Interviewer: What is the target?

Designer: A DUF1428 domain-containing protein from Alphaproteobacteria. Our site spans a helical stretch and neighboring loops and strands, mixing hydrophobic and charged side chains.

Interviewer: The target sequence is: MAFIDITVIPVRTADKAAYLEHSTLTTALFKAHGAVSVTETWGADVPEGKLTDFRRAVALQEGETVAVGWITWPDRATRDAGWEALMQDERMADVAPPFDGKRMIYGGFDLLSEV

The starting binder, a nanobody, is: EVQLVESGGGLVQAGESLRLSCAASGSKIKVLLWGWYRQPPGKQREGVAAILNNGKIKYAESVKGRFAISKANAKNTVYLQMNSLRPEDTAVYYCKVKFLFVDYWGQGTQVTVSS

Modelled complex:
């Protein structure tokens, strides 16, 4: 059963190109360690909610938007092994994210359904 | 959240030794890199030594053979043994811990080497 990691990241709109460059590098590393695919999206219609919203979830600041991405893994075991291998890969140690990682949120999800 | 506390700085004469330590506190931590950086007076912060999660160690050329980095995983503590100190080693020394997308820095400890 496929397993999905999802990220929600506040990124300065001025840094969109740097974010894409960073995403390209990290995608290659995830795929090298068993990910099937990586999808990145850039906030286009991210409305404010009454109770909560994507903006509040990451403490979004002026001049920023929300980037949402996900990593598709073939199964949970491959995903767990992939993350362990990434922690050993020195190419990850050289990655300099163009965003405030402390406000990034993430989680792992079982695929519930797909048409 | 991770907090880093450096200690062991001080005033020494050229040719003497100091041992810096950096204790990490917070959640249980899997790090990509433990590092020491320094900022000499009036200069930019520069890398000194690092241990990657795969055990590989790197040194700045200016400290090779004089400085040794090590860590005690059970104590979440990294050390910098500084031998044969020179006046040009005078700087504020900072501990750094890198996760996949987040860097944490200590407050710094002053090292002053008089001639």
């Amino acid at each position: 059963m496929a397993f999905i990691d999802i990220t929600v990241i506040p990124v300065r709109t001025a840094d969109k190109a740097a974010y894409l460059e960073h995403s390209t590098l990290t995608t290659a590393l995830f795929k090298a360690h068993g990910a099937v695919s990586v999808t990145e999206t850039w906030g286009a219609d991210v409305p404010e909610g009454k109770l909560t919203d994507f903006r509040r979830a990451v403490a979004l600041q002026e001049g920023e938007t929300v980037a949402v991405g996900w990593i598709t893994w073939p199964d949970r075991a491959t995903r767990d092994a992939g993350w362990e291998a990434l922690m050993q890969d020195e190419r990850m140690a050289d990655v300099a994210p163009p965003f405030d990682g402390k406000r990034m949120i993430y989680g792992g999800f079982d695929l519930l359904s797909e048409v | 959240e991770v907090q880093l506390v450096e200690s062991g700085g001080g005033l020494v004469q050229a040719g003497e030794s100091l041992r810096l330590s950096c204790a990490a506190s917070g959640s249980k931590i899997k790090v990509l890199l433990w590092g020491w950086y320094r900022q000499p007076p009036g200069k930019q912060r520069e890398g000194v030594a690092a241990i990657l999660n795969n055990g590989k160690i790197k040194y700045a050329e200016s400290v090779k053979g004089r400085f040794a980095i090590s860590k005690a995983n059970a104590k979440n503590t990294v050390y910098l043994q500084m031998n044969s100190l020179r006046p040009e080693d005078t700087a504020v020394y900072y501990c750094k811990v890198k996760f996949l997308f987040v860097d944490y820095w200590g407050q710094g400890t002053q090292v002053t080497v008089s001639s």

How should we read what follows?

Designer: All structures and binding effects are computed, and none has been tested experimentally. Numbering runs sequentially along each chain, without an antibody scheme. Edits are always in the binder, and each round builds on the running best and is compared with it.

Interviewer: What happens to affinity with V31L + N54A + F101T?

Designer: Predicted affinity falls sharply, and no reliable bound structure emerges. In CDR3, F101 originally lies against target H22, M92, F99 and M104. Threonine offers much less hydrophobic surface, a plausible cause, but the CDR1 edit at 31 and the removal of CDR2's N54, which hydrogen-bonds to target Q88, could also contribute.

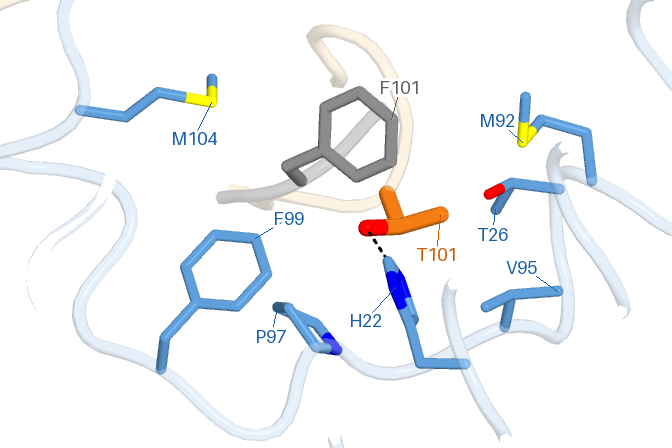
F101T near target H22, M92, F99 and M104, with the old side chain gray, the new orange and the target's residues blue. These views use one predicted model apiece and draw its polar contacts as dashes; the text goes by what most predictions agree on, which may be fewer bonds.

Interviewer: Is binding impaired by L32I + N53K + N54T?

Designer: No, it's predicted to be roughly preserved. I32 keeps target M87 and M92 but loses A93. K53 and T54 give up hydrogen bonds to the target backbone while still resting against that helix, which may compensate. We keep the starting design.

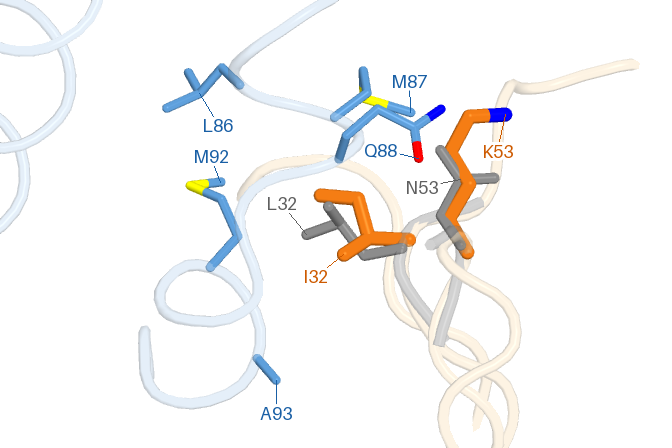
L32I and N53K beside target M87, Q88, M92 and A93.

Interviewer: Describe the consequence of F101D + V102E.

Designer: Decline, as predicted, with no dependable pose. Acids replace two hydrophobic residues, with V102 previously against target G101 and K102. Burying a charge where F101 sat is probably costly.

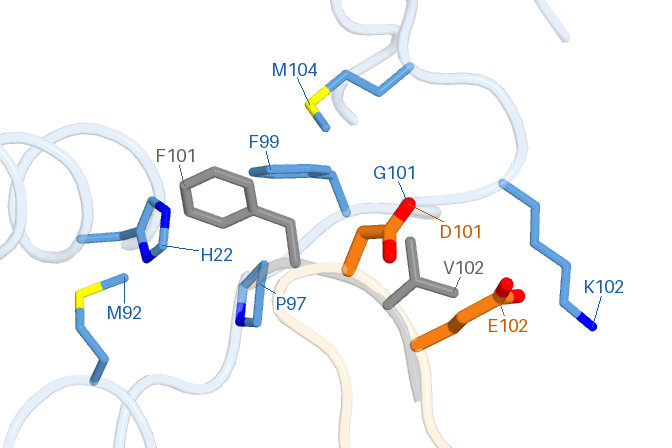
F101D and V102E near target M92, F99, K102 and M104.

Interviewer: How does affinity respond to L52I + L100K + Y104R?

Designer: Computed affinity holds about steady. I52 retains target E90 and A93. K100 keeps target W83 and trades M87 and M92 for Y106. Both new positive charges approach like charges, target R79 and K102, so the contacts don't readily explain the tolerance. Nothing carries forward.

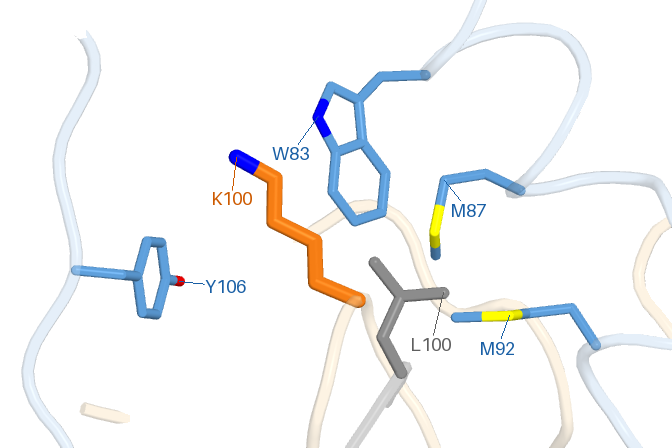
L100K among target W83, M87, M92 and Y106.

Interviewer: Does V31N + D103Y impair binding?

Designer: Yes, severely in the prediction, which yields no trustworthy complex. V31 only grazed target M87, and D103 target K102, so lost contacts explain little. The edits may disturb the loops' shapes.

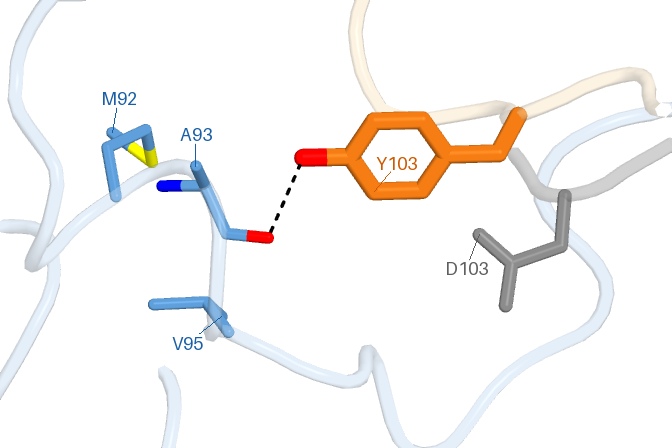
D103Y with target M92, A93 and V95.

Interviewer: A verdict on L33K + K58R?

Designer: Improvement, the prediction says. In CDR2, K58 hardly reached target E90 and D94, whereas R58 forms salt bridges with both, probably helped by its long, broad charged end. In CDR1, K33 sits loosely by target A93 and D94. Extra positive charge plausibly suits this acidic patch, and both edits enter the running best.

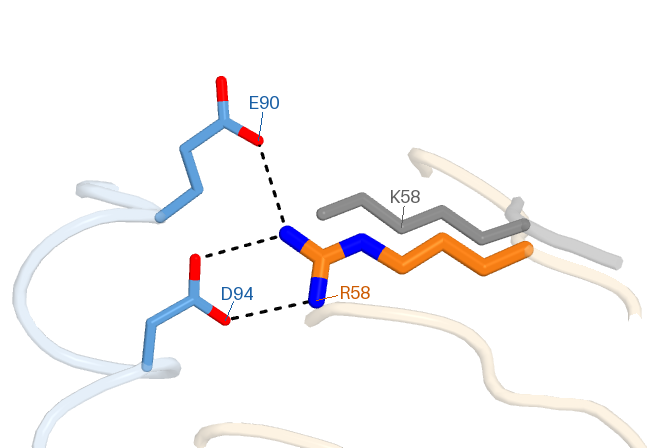
K58R beside target E90 and D94.

Interviewer: What does L32I + N53R + D103T do to affinity?

Designer: Predicted affinity stays about level. R53 exchanges a hydrogen bond to target M87's backbone for a salt bridge with E84, while positions 32 and 103 keep their contacts. An added salt bridge needn't bring a net gain, and these edits are left behind.

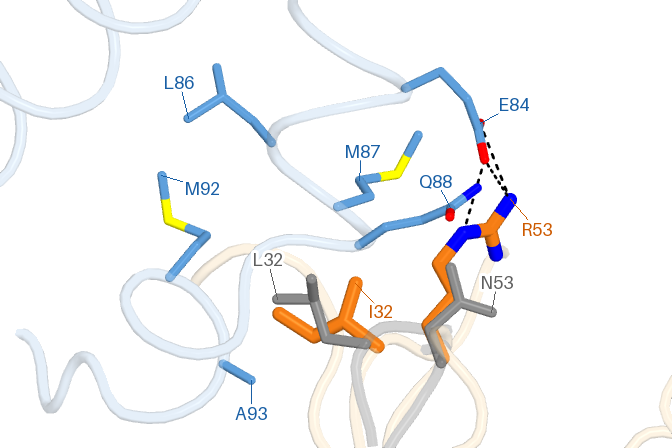
L32I and N53R near target E84, M87, Q88 and M92.

Interviewer: Is binding harmed by N53S + F101I?

Designer: Yes, modeled binding weakens. S53 preserves the hydrogen bond to target M87. I101 keeps only target M92 and M104, losing H22, T26, V95 and P97, which suggests that hydrophobicity alone can't replace the ring's reach.

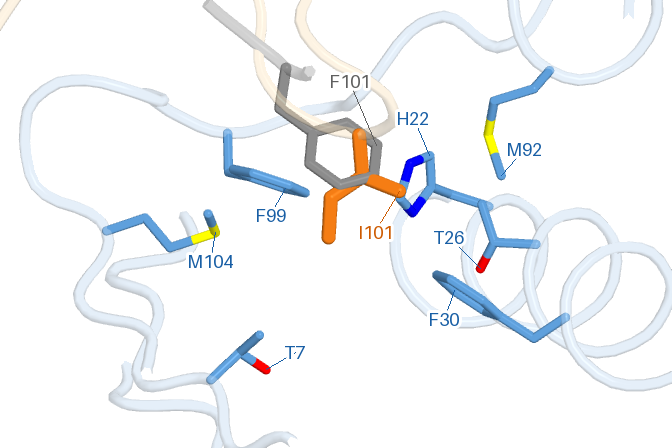
F101I with target H22, T26, M92 and M104.

Interviewer: Sum up K30D + L32I + R58S.

Designer: Decline, by prediction. In CDR1, D30 loses lysine's salt bridge to target E84, and I32 loses target M92. S58 forfeits both of arginine's salt bridges. The lost charge pairs may be responsible, but I can't single out an edit.

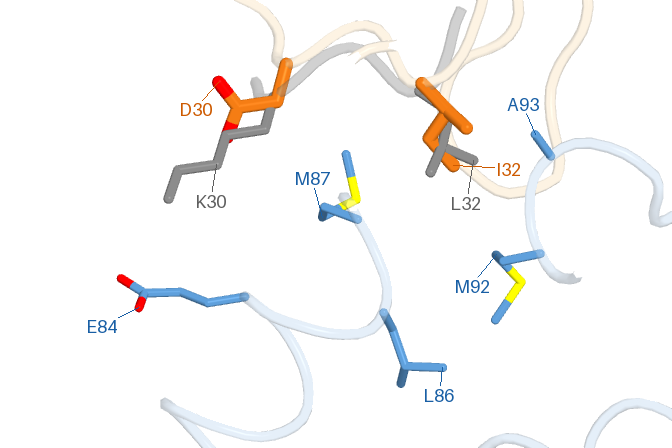
K30D and L32I near target E84, M87, M92 and A93.

Interviewer: Where does affinity go with L32V + N54T?

Designer: Down, in the model. The shorter V32 misses target M92, and although T54 settles against target Q88, binder R58 loses its bridge to target E90. Small edits seem able to unsettle contacts elsewhere.

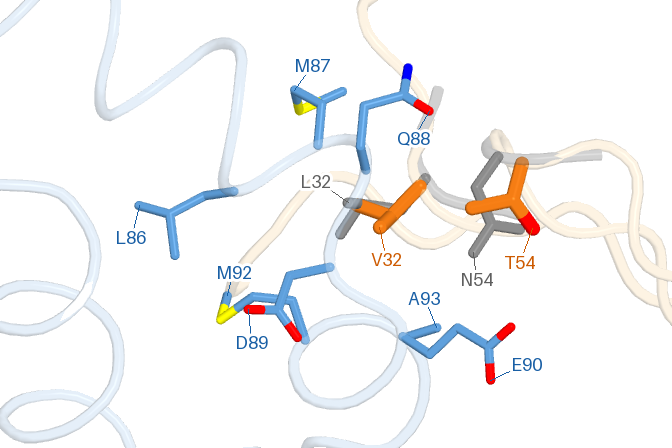
L32V and N54T beside target M87, Q88, M92 and A93.

Interviewer: Does binding suffer with K33R + N54T + R58K?

Designer: Yes, it's predicted to suffer badly, and the binder finds no convincing placement. Charge is conserved, so the shapes of the side chains facing target Q88, E90 and D94 may matter.

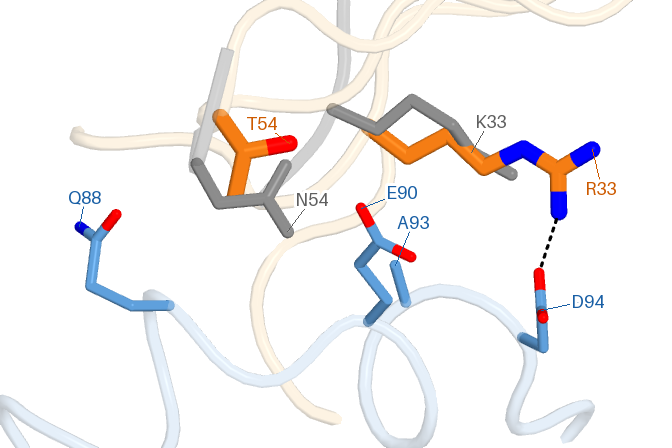
K33R and N54T near target Q88, E90, A93 and D94.

Interviewer: Your a verdict on L32V + K56Y + R58Y?

Designer: Decline, a steep predicted one, with the pose unresolved. Tyrosines can't reproduce K56's salt bridge to target E90 or R58's to E90 and D94. That probably hurts, alongside the smaller side chain at 32.

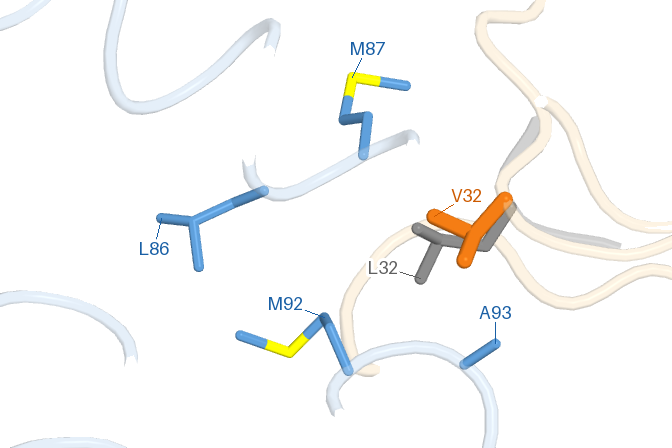
L32V with target L86, M87, M92 and A93.

Interviewer: What happens to affinity with K30R + N54Q + F101I?

Designer: Computed affinity drops. R30 keeps the bridge to target E84, and Q54 stays peripheral. I101 retains only target M92, again pointing toward the missing aromatic ring.

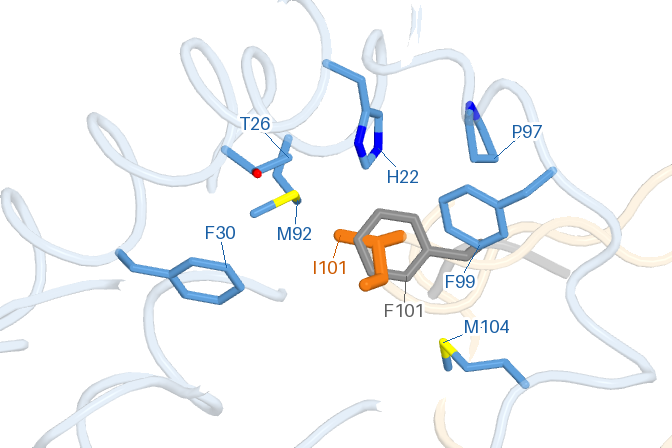
F101I among target H22, F30, M92 and M104.

Interviewer: Is binding impaired by K30D + N53Y + L100M?

Designer: Not at all; it's predicted to be enhanced. D30 gives up the bridge to target E84, but Y53 now hydrogen-bonds to that glutamate and lies across E84, M87 and Q88, replacing asparagine's backbone bond. Flexible M100 adds target L86 and M87 to W83 and M92, while binder F101 shifts toward target W83 and Y106. Broader packing plausibly explains the gain. All three edits join the running best.

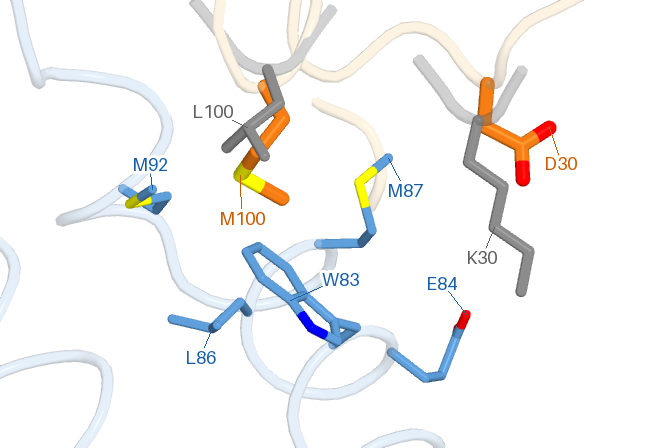
K30D and L100M near target W83, E84, L86, M87 and M92.

Interviewer: Describe Y53K + N54T.

Designer: Decline, and the predicted drop is large. K53 loses tyrosine's contacts with target E84, and T54 loses the hydrogen bond to target Q88's backbone. Both substitutions were tolerated earlier, but they now remove tyrosine, and with lysine 30 gone, E84 may lack a partner.

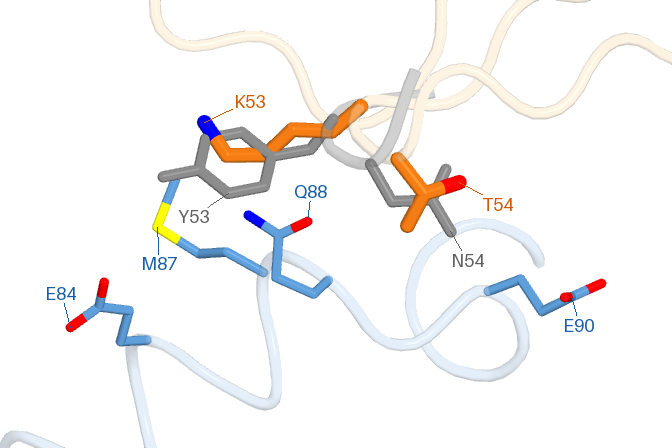
Y53K and N54T beside target E84, M87 and Q88.

Interviewer: How does affinity fare with R58K + K98R + Y104R?

Designer: Predicted affinity falls steeply. K58 keeps both salt bridges, and CDR3's R98 adds a hydrogen bond to target A93's backbone, while binder K33 loses its own. R104 replaces packing against target K102 with likely repulsion. That edit was tolerated in another combination, so the contacts explain this only partly.

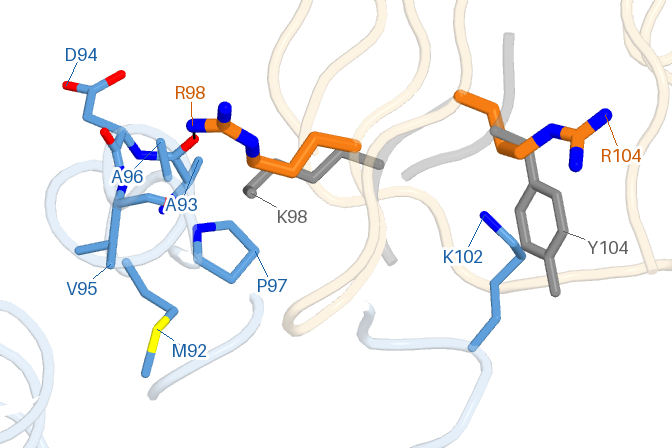
K98R and Y104R near target A93, V95, A96 and K102.

Interviewer: Does L52S + Y104H impair binding?

Designer: Yes, heavily by prediction, with no credible docking. L52 covered target E90 and A93, and Y104 leaned on target K102. Smaller, more polar replacements may leave those surfaces poorly covered.

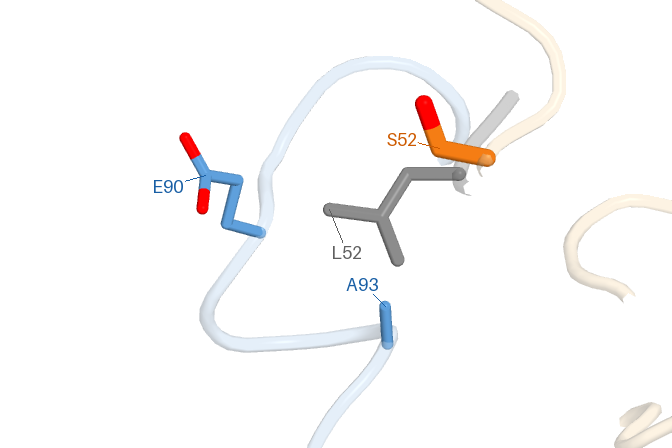
L52S, laid onto the earlier design's pose, beside target E90 and A93.

Interviewer: And a verdict on L32I + V102G + D103A?

Designer: Improvement, as computed. I32 keeps target M87 and A93 but loses M92. G102 gives up valine's packing on target G101 and K102, while A103, replacing a marginal contact, meets target P97 and forms a backbone-to-backbone hydrogen bond with G101. Smaller residues may let CDR3 settle closer. Binder D30 also gains a hydrogen bond to target W83, though N54 and K98 lose theirs to the target backbone. All three edits stay.

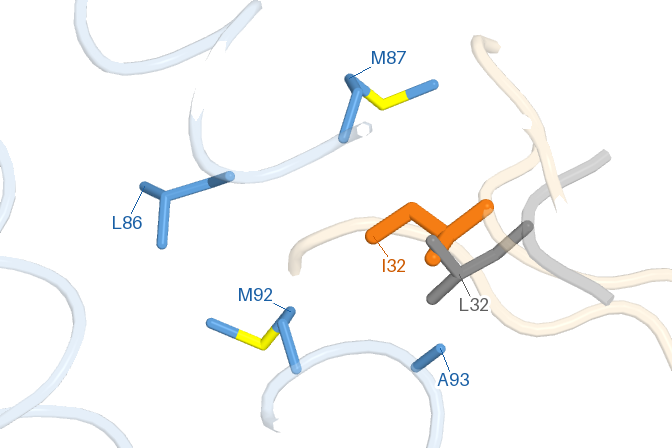
L32I with target L86, M87, M92 and A93.

Interviewer: Which design is best overall?

Designer: That one, carrying K30D + L32I + L33K + N53Y + K58R + L100M + V102G + D103A. It has a confidently modeled interface and is predicted to bind far better than the start.

Its sequence is: EVQLVESGGGLVQAGESLRLSCAASGSKIDVIKWGWYRQPPGKQREGVAAILYNGKIRYAESVKGRFAISKANAKNTVYLQMNSLRPEDTAVYYCKVKFMFGAYWGQGTQVTVSS

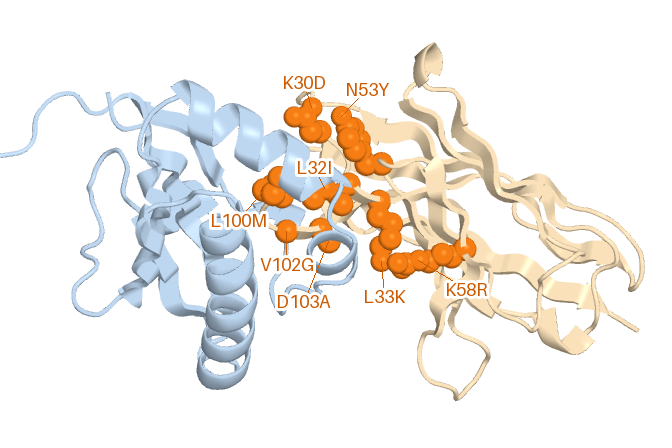
The final complex, with the target pale blue, the binder pale orange and side chains differing from the start as orange spheres.

Interviewer: So what does this target want from a binder?

Designer: The predictions favor a hydrophobic CDR3 core. Binder F101 ends up against target T7, F30, I71, W83, M104 and Y106, with flexible M100 beside it on W83, L86, M87 and M92. Small residues at binder 102 and 103 accompany a backbone pairing with target G101.

Along the target's helical stretch, they favor leucine or isoleucine at binder 32 and 52, and tyrosine at 53 over target E84, M87 and Q88. The acidic pair, target E90 and D94, suits positive side chains: binder K33, K56 and R58.

They disfavor replacing binder F101 with smaller or charged residues, shortening 32 or 52, and removing positive charge opposite that acidic pair. Because edits always came in groups, these are inferred preferences, and each may depend on its neighbors.